The target is a DUF4406 domain-containing protein from Eubacteriales.

Target sequence: MRVYIAGKITGDPAYKEKFRDAEEALAAIGHETINPACLSLPASCTWHDYMAITLKMLELAEVVCLLPEWKESPGACVEYGYAVAKGKEVVHARHILPEYALNAEAAACPPP

Starting nanobody, numbered sequentially along the chain: QVQLVESGGGSVQPGESLRLSCQASGRSISGAIMAWYRQAPGKQRELVARISPSGGTTYGDSAWGRFTISRDNTRNTVYLQMTSLNVEDTAVYYCNGLYVGSPRPIELEFYWGRGTQVTVSS

Backbone model:
Amino acid sequence: MRVYIAGKITGDPAYKEKFRDAEEALAAIGHETINPACLSLPASCTWHDYMAITLKMLELAEVVCLLPEWKESPGACVEYGYAVAKGKEVVHARHILPEYALNAEAAACPPP
Amino acid sequence: QVQLVESGGGSVQPGESLRLSCQASGRSISGAIMAWYRQAPGKQRELVARISPSGGTTYGDSAWGRFTISRDNTRNTVYLQMTSLNVEDTAVYYCNGLYVGSPRPIELEFYWGRGTQVTVSS
């Protein structure tokens, strides 16, 4: 199936690696991926210009895969709402933390 | 379910070496993308090294030329060989594994270990 990867880009210095890892994992099980993290536009392009293009990329997909921090991204939230409105399958990539790390999160700065 | 358990952390002096191990249980690492991340106090978590199922590696800028990631699928273990350590390498080191939980419906799962402390001080 064609799978669009949605997630946080702005404010995440590791975003390219996260998108690539999701892309590689999906490809390893026989899916085709649409990875917007590879999109490169001129510096004069606005956030709205990026969104116009990425929503068209998303339309080509049958499935949207949301990376764990997607709710922190206004762009990914728009893509989620668009995917739901278009009747696309929506799936989540999730962080799975050990139980005692969750208790440490309550007392300290957590891992991502 | 997968559990990742790191070991091999400790206190060392600058210039010394350490080898970290990450033992996976529940599922084989053979199909997973495995990685080491680290987080120093007050800093964002950063990639140290990653290794694909086929053995392809990528290193973070801080690890370039000093650290080596490897995998042993038969022991279900990932390693980080660290050499020429300096005080800036002091951090909690986390094992991470990206698994496909289900191919249909598609489920991707980023498993994390609890971390192992590495302290480099003179």

All structures and binding outcomes described here came from computation, and none was measured.

The first trial was R50E/T58W, both in the binder's CDR2. R50 formed salt bridges with the target's D21 and E24, despite lying near its like-charged R20, which T58 only grazed. With these mutations, the predicted complex was far less stable, and the starting design remained the template, the best design so far. The variant could not be placed confidently on the target. A glutamate facing acidic residues probably turned attraction into repulsion, although the bulky tryptophan may also have interfered.

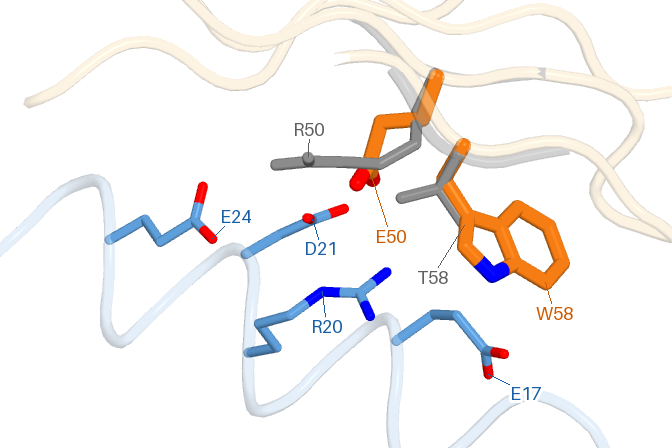
R50E/T58W near the target's E17, R20, D21 and E24, with old side chains gray, new ones orange and target residues blue. Dashes in these pictures mark polar contacts in a single prediction; only those that persist from model to model count as bonds in the text.

Next the binder was altered by P53A/G101E, in CDR2 and CDR3, where neither old residue had a steady target contact. Its predicted grip tightened, and the variant became the template. The new residues made no steady contact either, but the binder's P103 gained a backbone hydrogen bond to the target's H31, while its I106 lost contact with the target's L26. The benefit may have come indirectly, through loop shape.

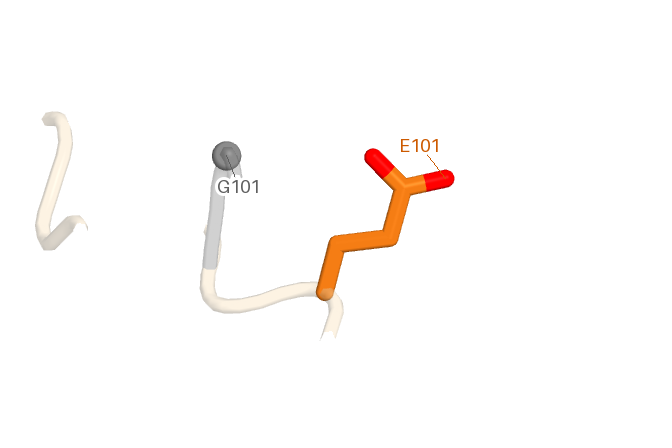
G101E, with no target residue close enough to be drawn.

P103I/R104K changed that CDR3 proline and its neighbor R104, which lay against the target's M1. Of the two designs, the template was by far the better predicted binder. Neither new residue held a steady contact. The binder's I106 also left the target's V63 and V91, and its R45 left the target's P112, although its L108 gained the target's C65. Losing proline's rigidity or arginine's reach may have displaced the loop.

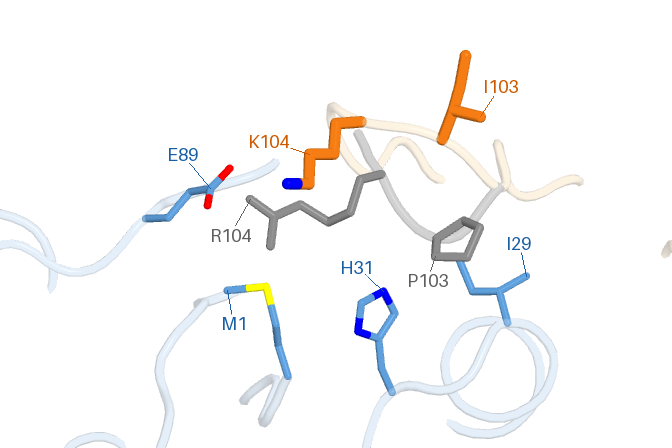
P103I/R104K near the target's M1, I29, H31 and E89.

R50H/I106L replaced the salt-bridging arginine along with a CDR3 isoleucine that nestled against the target's H31, V63 and V91. The variant's predicted affinity came out far behind the template's. No reliable binding arrangement emerged. Histidine is shorter than arginine and mostly uncharged, so it probably could not sustain the salt bridges, while leucine's different branching may have fitted the hydrophobic patch less well.

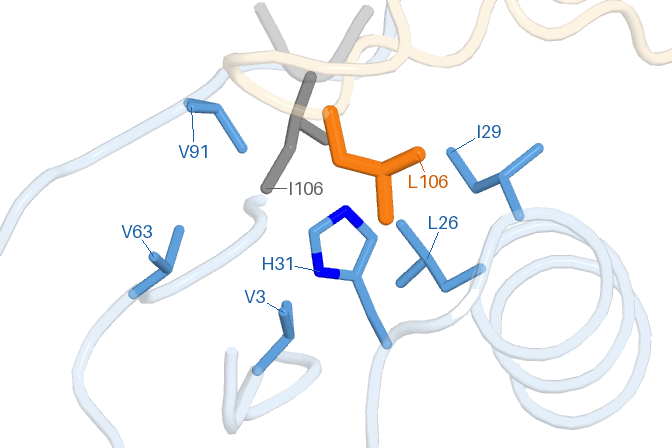
I106L among the target's V3, L26, I29, H31, V63 and V91.

Then came S52T/F110A. The binder's S52, in CDR2, barely reached the target's E24. Its F110, in CDR3, packed against the target's P68, A93 and H95 and formed backbone hydrogen bonds with R94 and I96. The pair badly hurt predicted binding and left the binder's position uncertain. Alanine can make the same backbone bonds but cannot fill the space of a ring, so lost packing was a plausible cause.

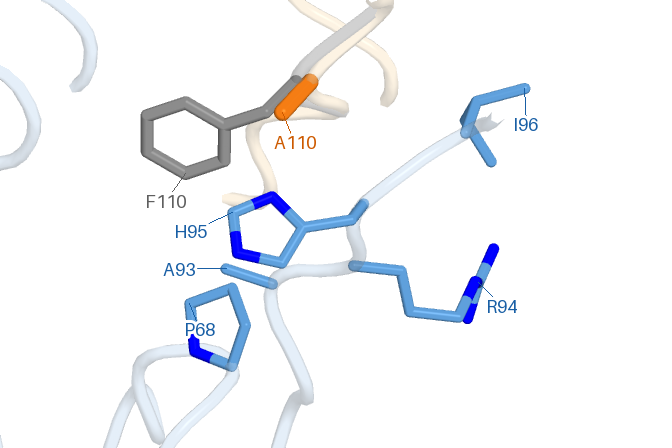
F110A near the target's P68, A93, R94, H95 and I96.

R50P/S52T altered both CDR2 residues that faced the target's E24, the arginine through a salt bridge and the serine through a glancing touch. For predicted binding, the combination was strongly detrimental. No convincing complex was modelled. Proline removes the positive charge and restricts the backbone, either of which could have disrupted this part of the interface.

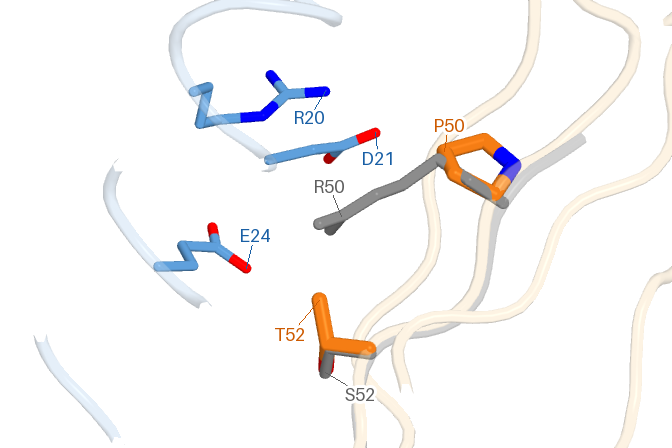
R50P/S52T near the target's R20, D21 and E24.

I33F/S52G replaced the CDR1 isoleucine that rested on the target's D21, as well as the serine beside the target's E24. Once the binder acquired them, the modelled complex became much less stable, with no dependable pose. A large nonpolar ring offers an aspartate little and may have crowded it, and glycine may have made CDR2 too flexible.

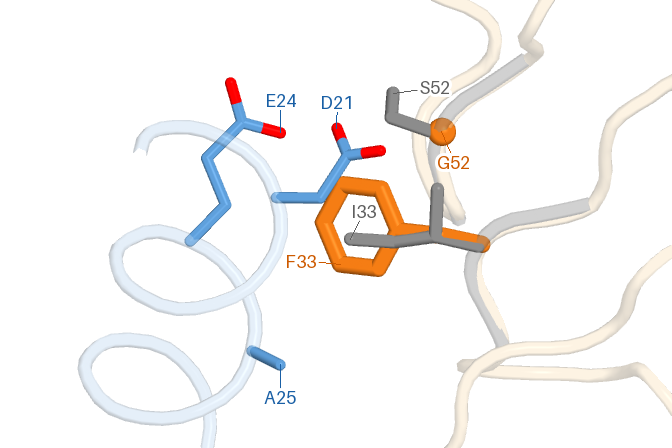
I33F/S52G near the target's D21, E24 and A25.

The binder was next given R104S/E109D, both in CDR3. R104 touched the target's M1, while E109 formed a salt bridge with the target's R94 and lay against I96. The predicted grip loosened sharply. With the variant's placement in doubt, the cause was unclear: serine gives up arginine's length and charge, whereas aspartate keeps glutamate's charge but holds it closer to the backbone.

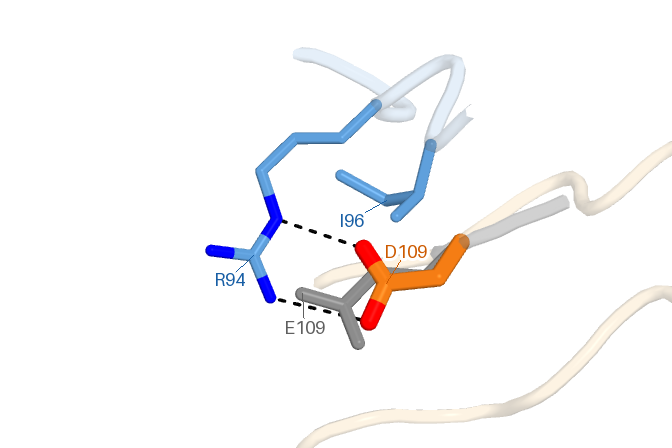
E109D beside the target's R94 and I96.

I33L/S52T made conservative changes to the binder residues touching the target's D21 and E24. Between variant and template, the predictions favored the template by a wide margin. Yet L33 still packed on the target's D21, and T52 still brushed E24. Elsewhere, the binder's L108 gained the target's C65, and its R45 lost the target's P112. These small shifts did not explain so large a drop.

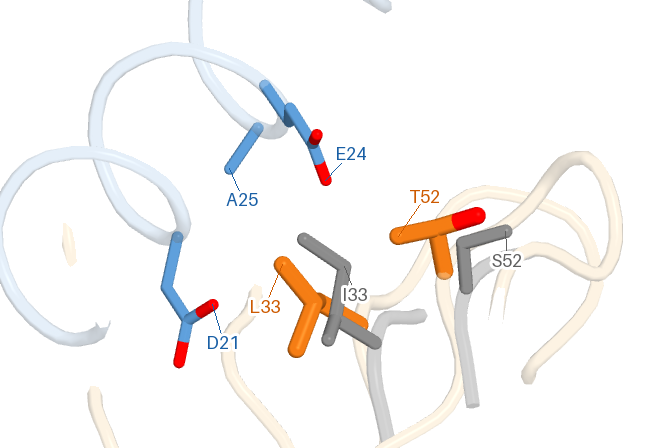
I33L/S52T near the target's D21, E24 and A25.

R50Q/R104N exchanged two binder arginines for neutral amides. R50 had paired with the target's D21 and E24, and R104 had leaned on its M1. Set against the template, the variant fell far behind in predicted affinity. It found no well-defined position. Amides can donate hydrogen bonds but cannot form salt bridges, which probably mattered opposite the target's acidic helix.

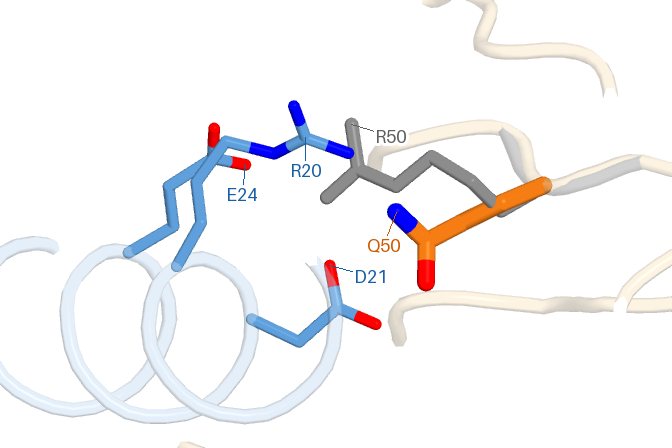
R50Q near the target's R20, D21 and E24.

The next trial, R50N/V100I, paired another replacement of that arginine with a change to the CDR3 valine touching the target's helix at A25 and I29. It greatly harmed predicted binding, and no trustworthy pose resulted. The larger isoleucine may have crowded the helix. However, five different replacements of R50 had now accompanied large losses, suggesting that its long, positive side chain mattered, though it was never mutated alone.

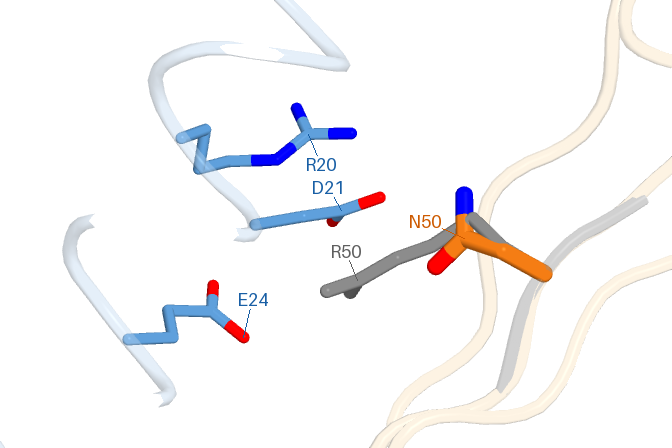
R50N near the target's R20, D21 and E24.

S52R/Y111D put charges in place of the binder serine near the target's E24 and the CDR3 tyrosine packed on the target's I96. As far as predicted binding went, this was highly unfavorable. The variant's contacts could not be established. Arginine might have paired with the target's E24, but could also have been repelled by its R20, and aspartate is a poor substitute for a ring against isoleucine.

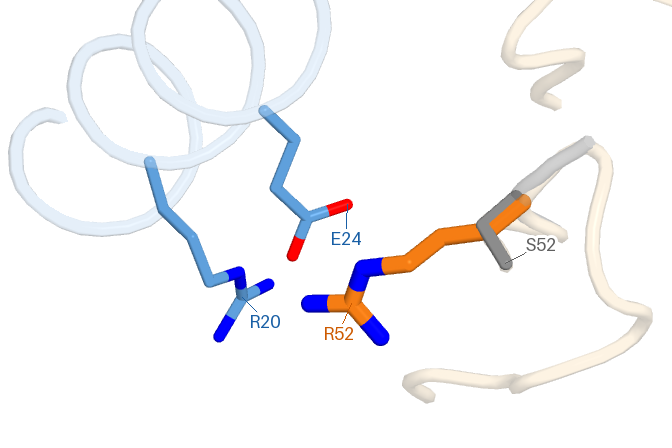
S52R near the target's R20 and E24.

I33R/F110Y changed the binder isoleucine on the target's D21 and the phenylalanine against the target's P68, A93 and H95. With both in place, the predicted complex was more stable, and this variant became the template. R33 kept the packing on the target's D21 and added a salt bridge to it, while Y110 preserved the ring contacts and backbone bonds. The binder's T58 traded a hydrogen bond to the target's R20 for packing on E17. Its I106 regained the target's L26, and its L108 lost the target's A22. The new salt bridge was an appealing explanation, but the tyrosine's share could not be separated.

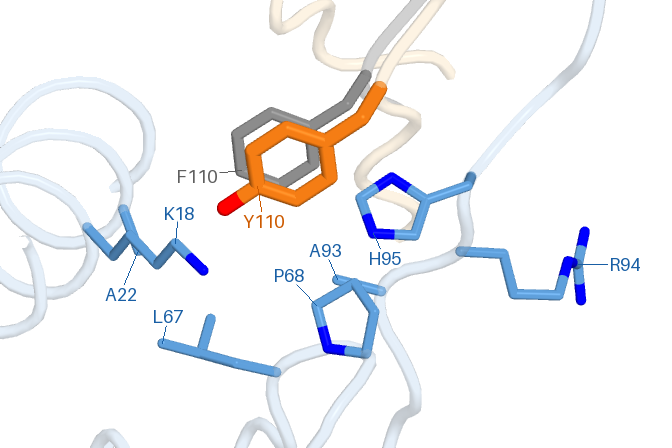
F110Y among the target's K18, A22, L67, P68, A93, R94 and H95.

The new template was altered by L98I/E109K in CDR3, where L98 contacted the target's D21 and A25, and E109 its I96. The binder's computed hold weakened greatly, leaving no credible pose. Isoleucine branches nearer the backbone than leucine and may have sat badly against the helix, while lysine would have brought a positive charge near the target's R94.

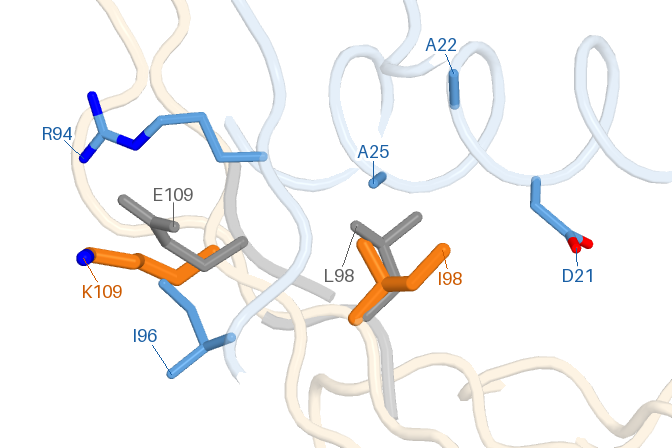
L98I/E109K near the target's D21, A22, A25, R94 and I96.

E109D/Y110S shortened adjacent binder side chains, the glutamate against the target's I96 and the tyrosine against its P68, A93 and H95. Of the two designs, the template was expected to bind far better. The variant's orientation was unresolved. As with alanine earlier, serine at 110 probably left the ring's space empty, although D109 had also appeared in a large loss before.

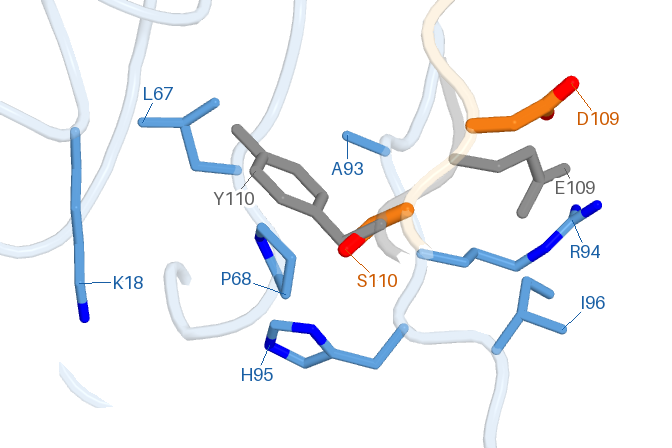
E109D/Y110S near the target's K18, L67, P68 and A93 through I96.

S102N/E109G changed a CDR3 serine with no steady target contact and the glutamate resting on the target's I96. This variant came out ahead in predicted affinity and took over as the template. N102 made no steady contact, and G109 only skimmed the target's R94 and I96. However, the binder's E101 now packed on the target's I96, and its L108 gained a backbone hydrogen bond to the target's H92. The binder's L98 lost the target's A25, and its P103 lost the target's I29 and H31. Glycine may have let the loop settle against the target's strand in a way aspartate and lysine could not, though N102 may have contributed.

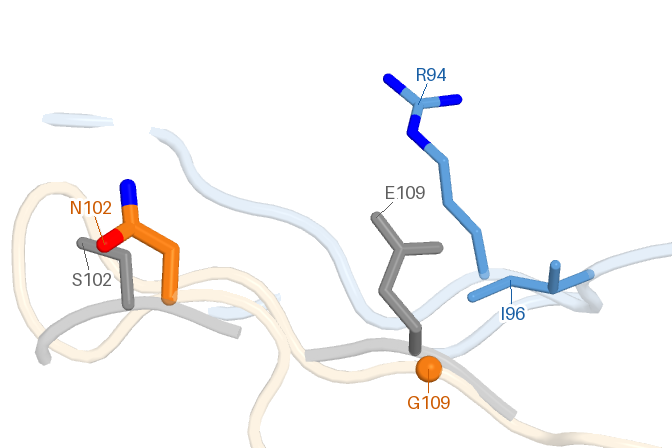
S102N/E109G, with the target's R94 and I96.

T58S/L98H followed, at binder residues that packed on the target's E17 and D21, respectively. These mutations severely hurt predicted binding, and the complex could not be modelled with confidence. Serine lacks threonine's methyl group and histidine replaces leucine with a polar ring, so either may have spoiled the fit along the helix.

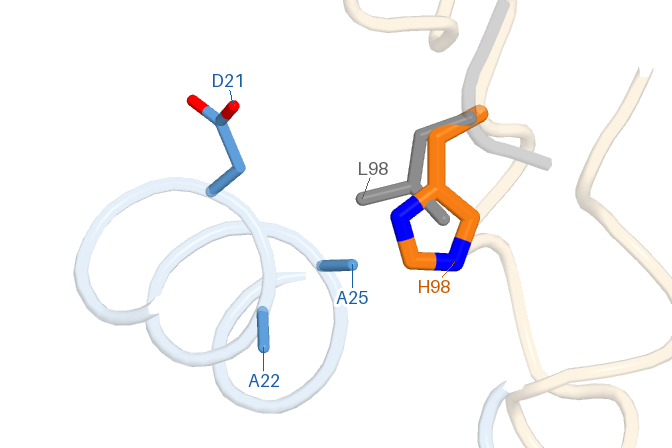
L98H near the target's D21, A22 and A25.

Y110H/Y111F kept rings at both CDR3 positions. The binder's Y110 lay against the target's P68, R94 and H95, and its Y111 against the target's I96. The effect on predicted binding was sharply negative. No firm pose was available to show why. The smaller, more polar histidine may have packed less well than phenylalanine or tyrosine, or the hydroxyl at 111 may have mattered.

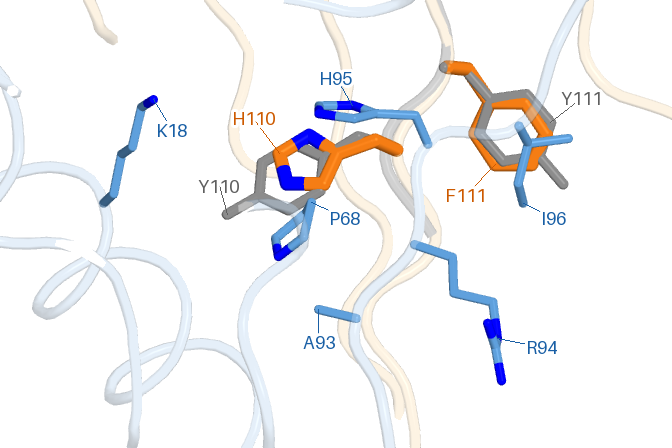
Y110H/Y111F near the target's K18, P68 and A93 through I96.

R33D/T58S replaced the binder arginine salt-bridged to the target's D21 and the threonine on the target's E17. The resulting complex was predicted to be far less stable than the template's, and its geometry was uncertain. Aspartate facing aspartate probably caused repulsion, although T58S, present in an earlier loss too, could have shared the responsibility.

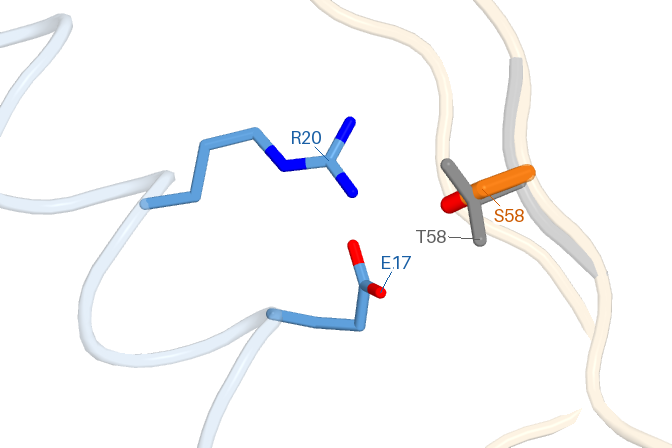
T58S near the target's E17 and R20.

The best design overall was the S102N/E109G variant, which carried I33R/P53A/G101E/S102N/E109G/F110Y relative to the start. It was predicted to bind far better than the starting nanobody, with a confidently modelled interface.

Final sequence: QVQLVESGGGSVQPGESLRLSCQASGRSISGARMAWYRQAPGKQRELVARISASGGTTYGDSAWGRFTISRDNTRNTVYLQMTSLNVEDTAVYYCNGLYVENPRPIELGYYWGRGTQVTVSS

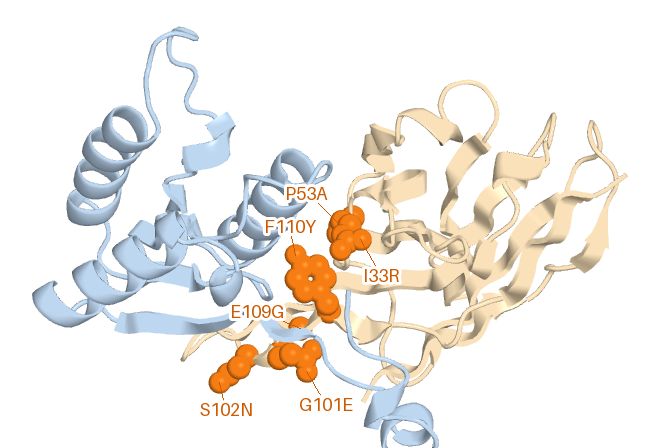
The whole final complex, with the target pale blue, the binder pale orange and side chains that differ from the start as orange spheres.

For this target, the predictions favored long, positive side chains opposite the acidic helix: binder R33 against the target's D21, and R50 against its D21 and E24. Binder L47, T58 and L98 supplied packing along the same helix. They also favored a hydrophobic CDR3 face, with V100 on the target's I29, I106 on its L26, H31 and V91, and L108 on its A22, A25, L26 and A93.

Along the target's H92 to I96 stretch, the favored binder made backbone hydrogen bonds through L108 and Y110, with a flexible glycine between them and a large aromatic ring at 110. Binder E101 and Y111 covered the target's I96, and framework W112 and R114 met its H95 and Y100. Binder R104 reached the target's M1 and formed a salt bridge with its E89.

The predictions argued against acidic residues at binder positions 33 and 50, replacing R50 or R104, shrinking the ring at 110, and aspartate or lysine at 109. Even conservative changes at 52, 58, 98, 100, 106 and 111 accompanied large predicted losses. Because every trial changed two residues, these preferences remain inferences about individual positions.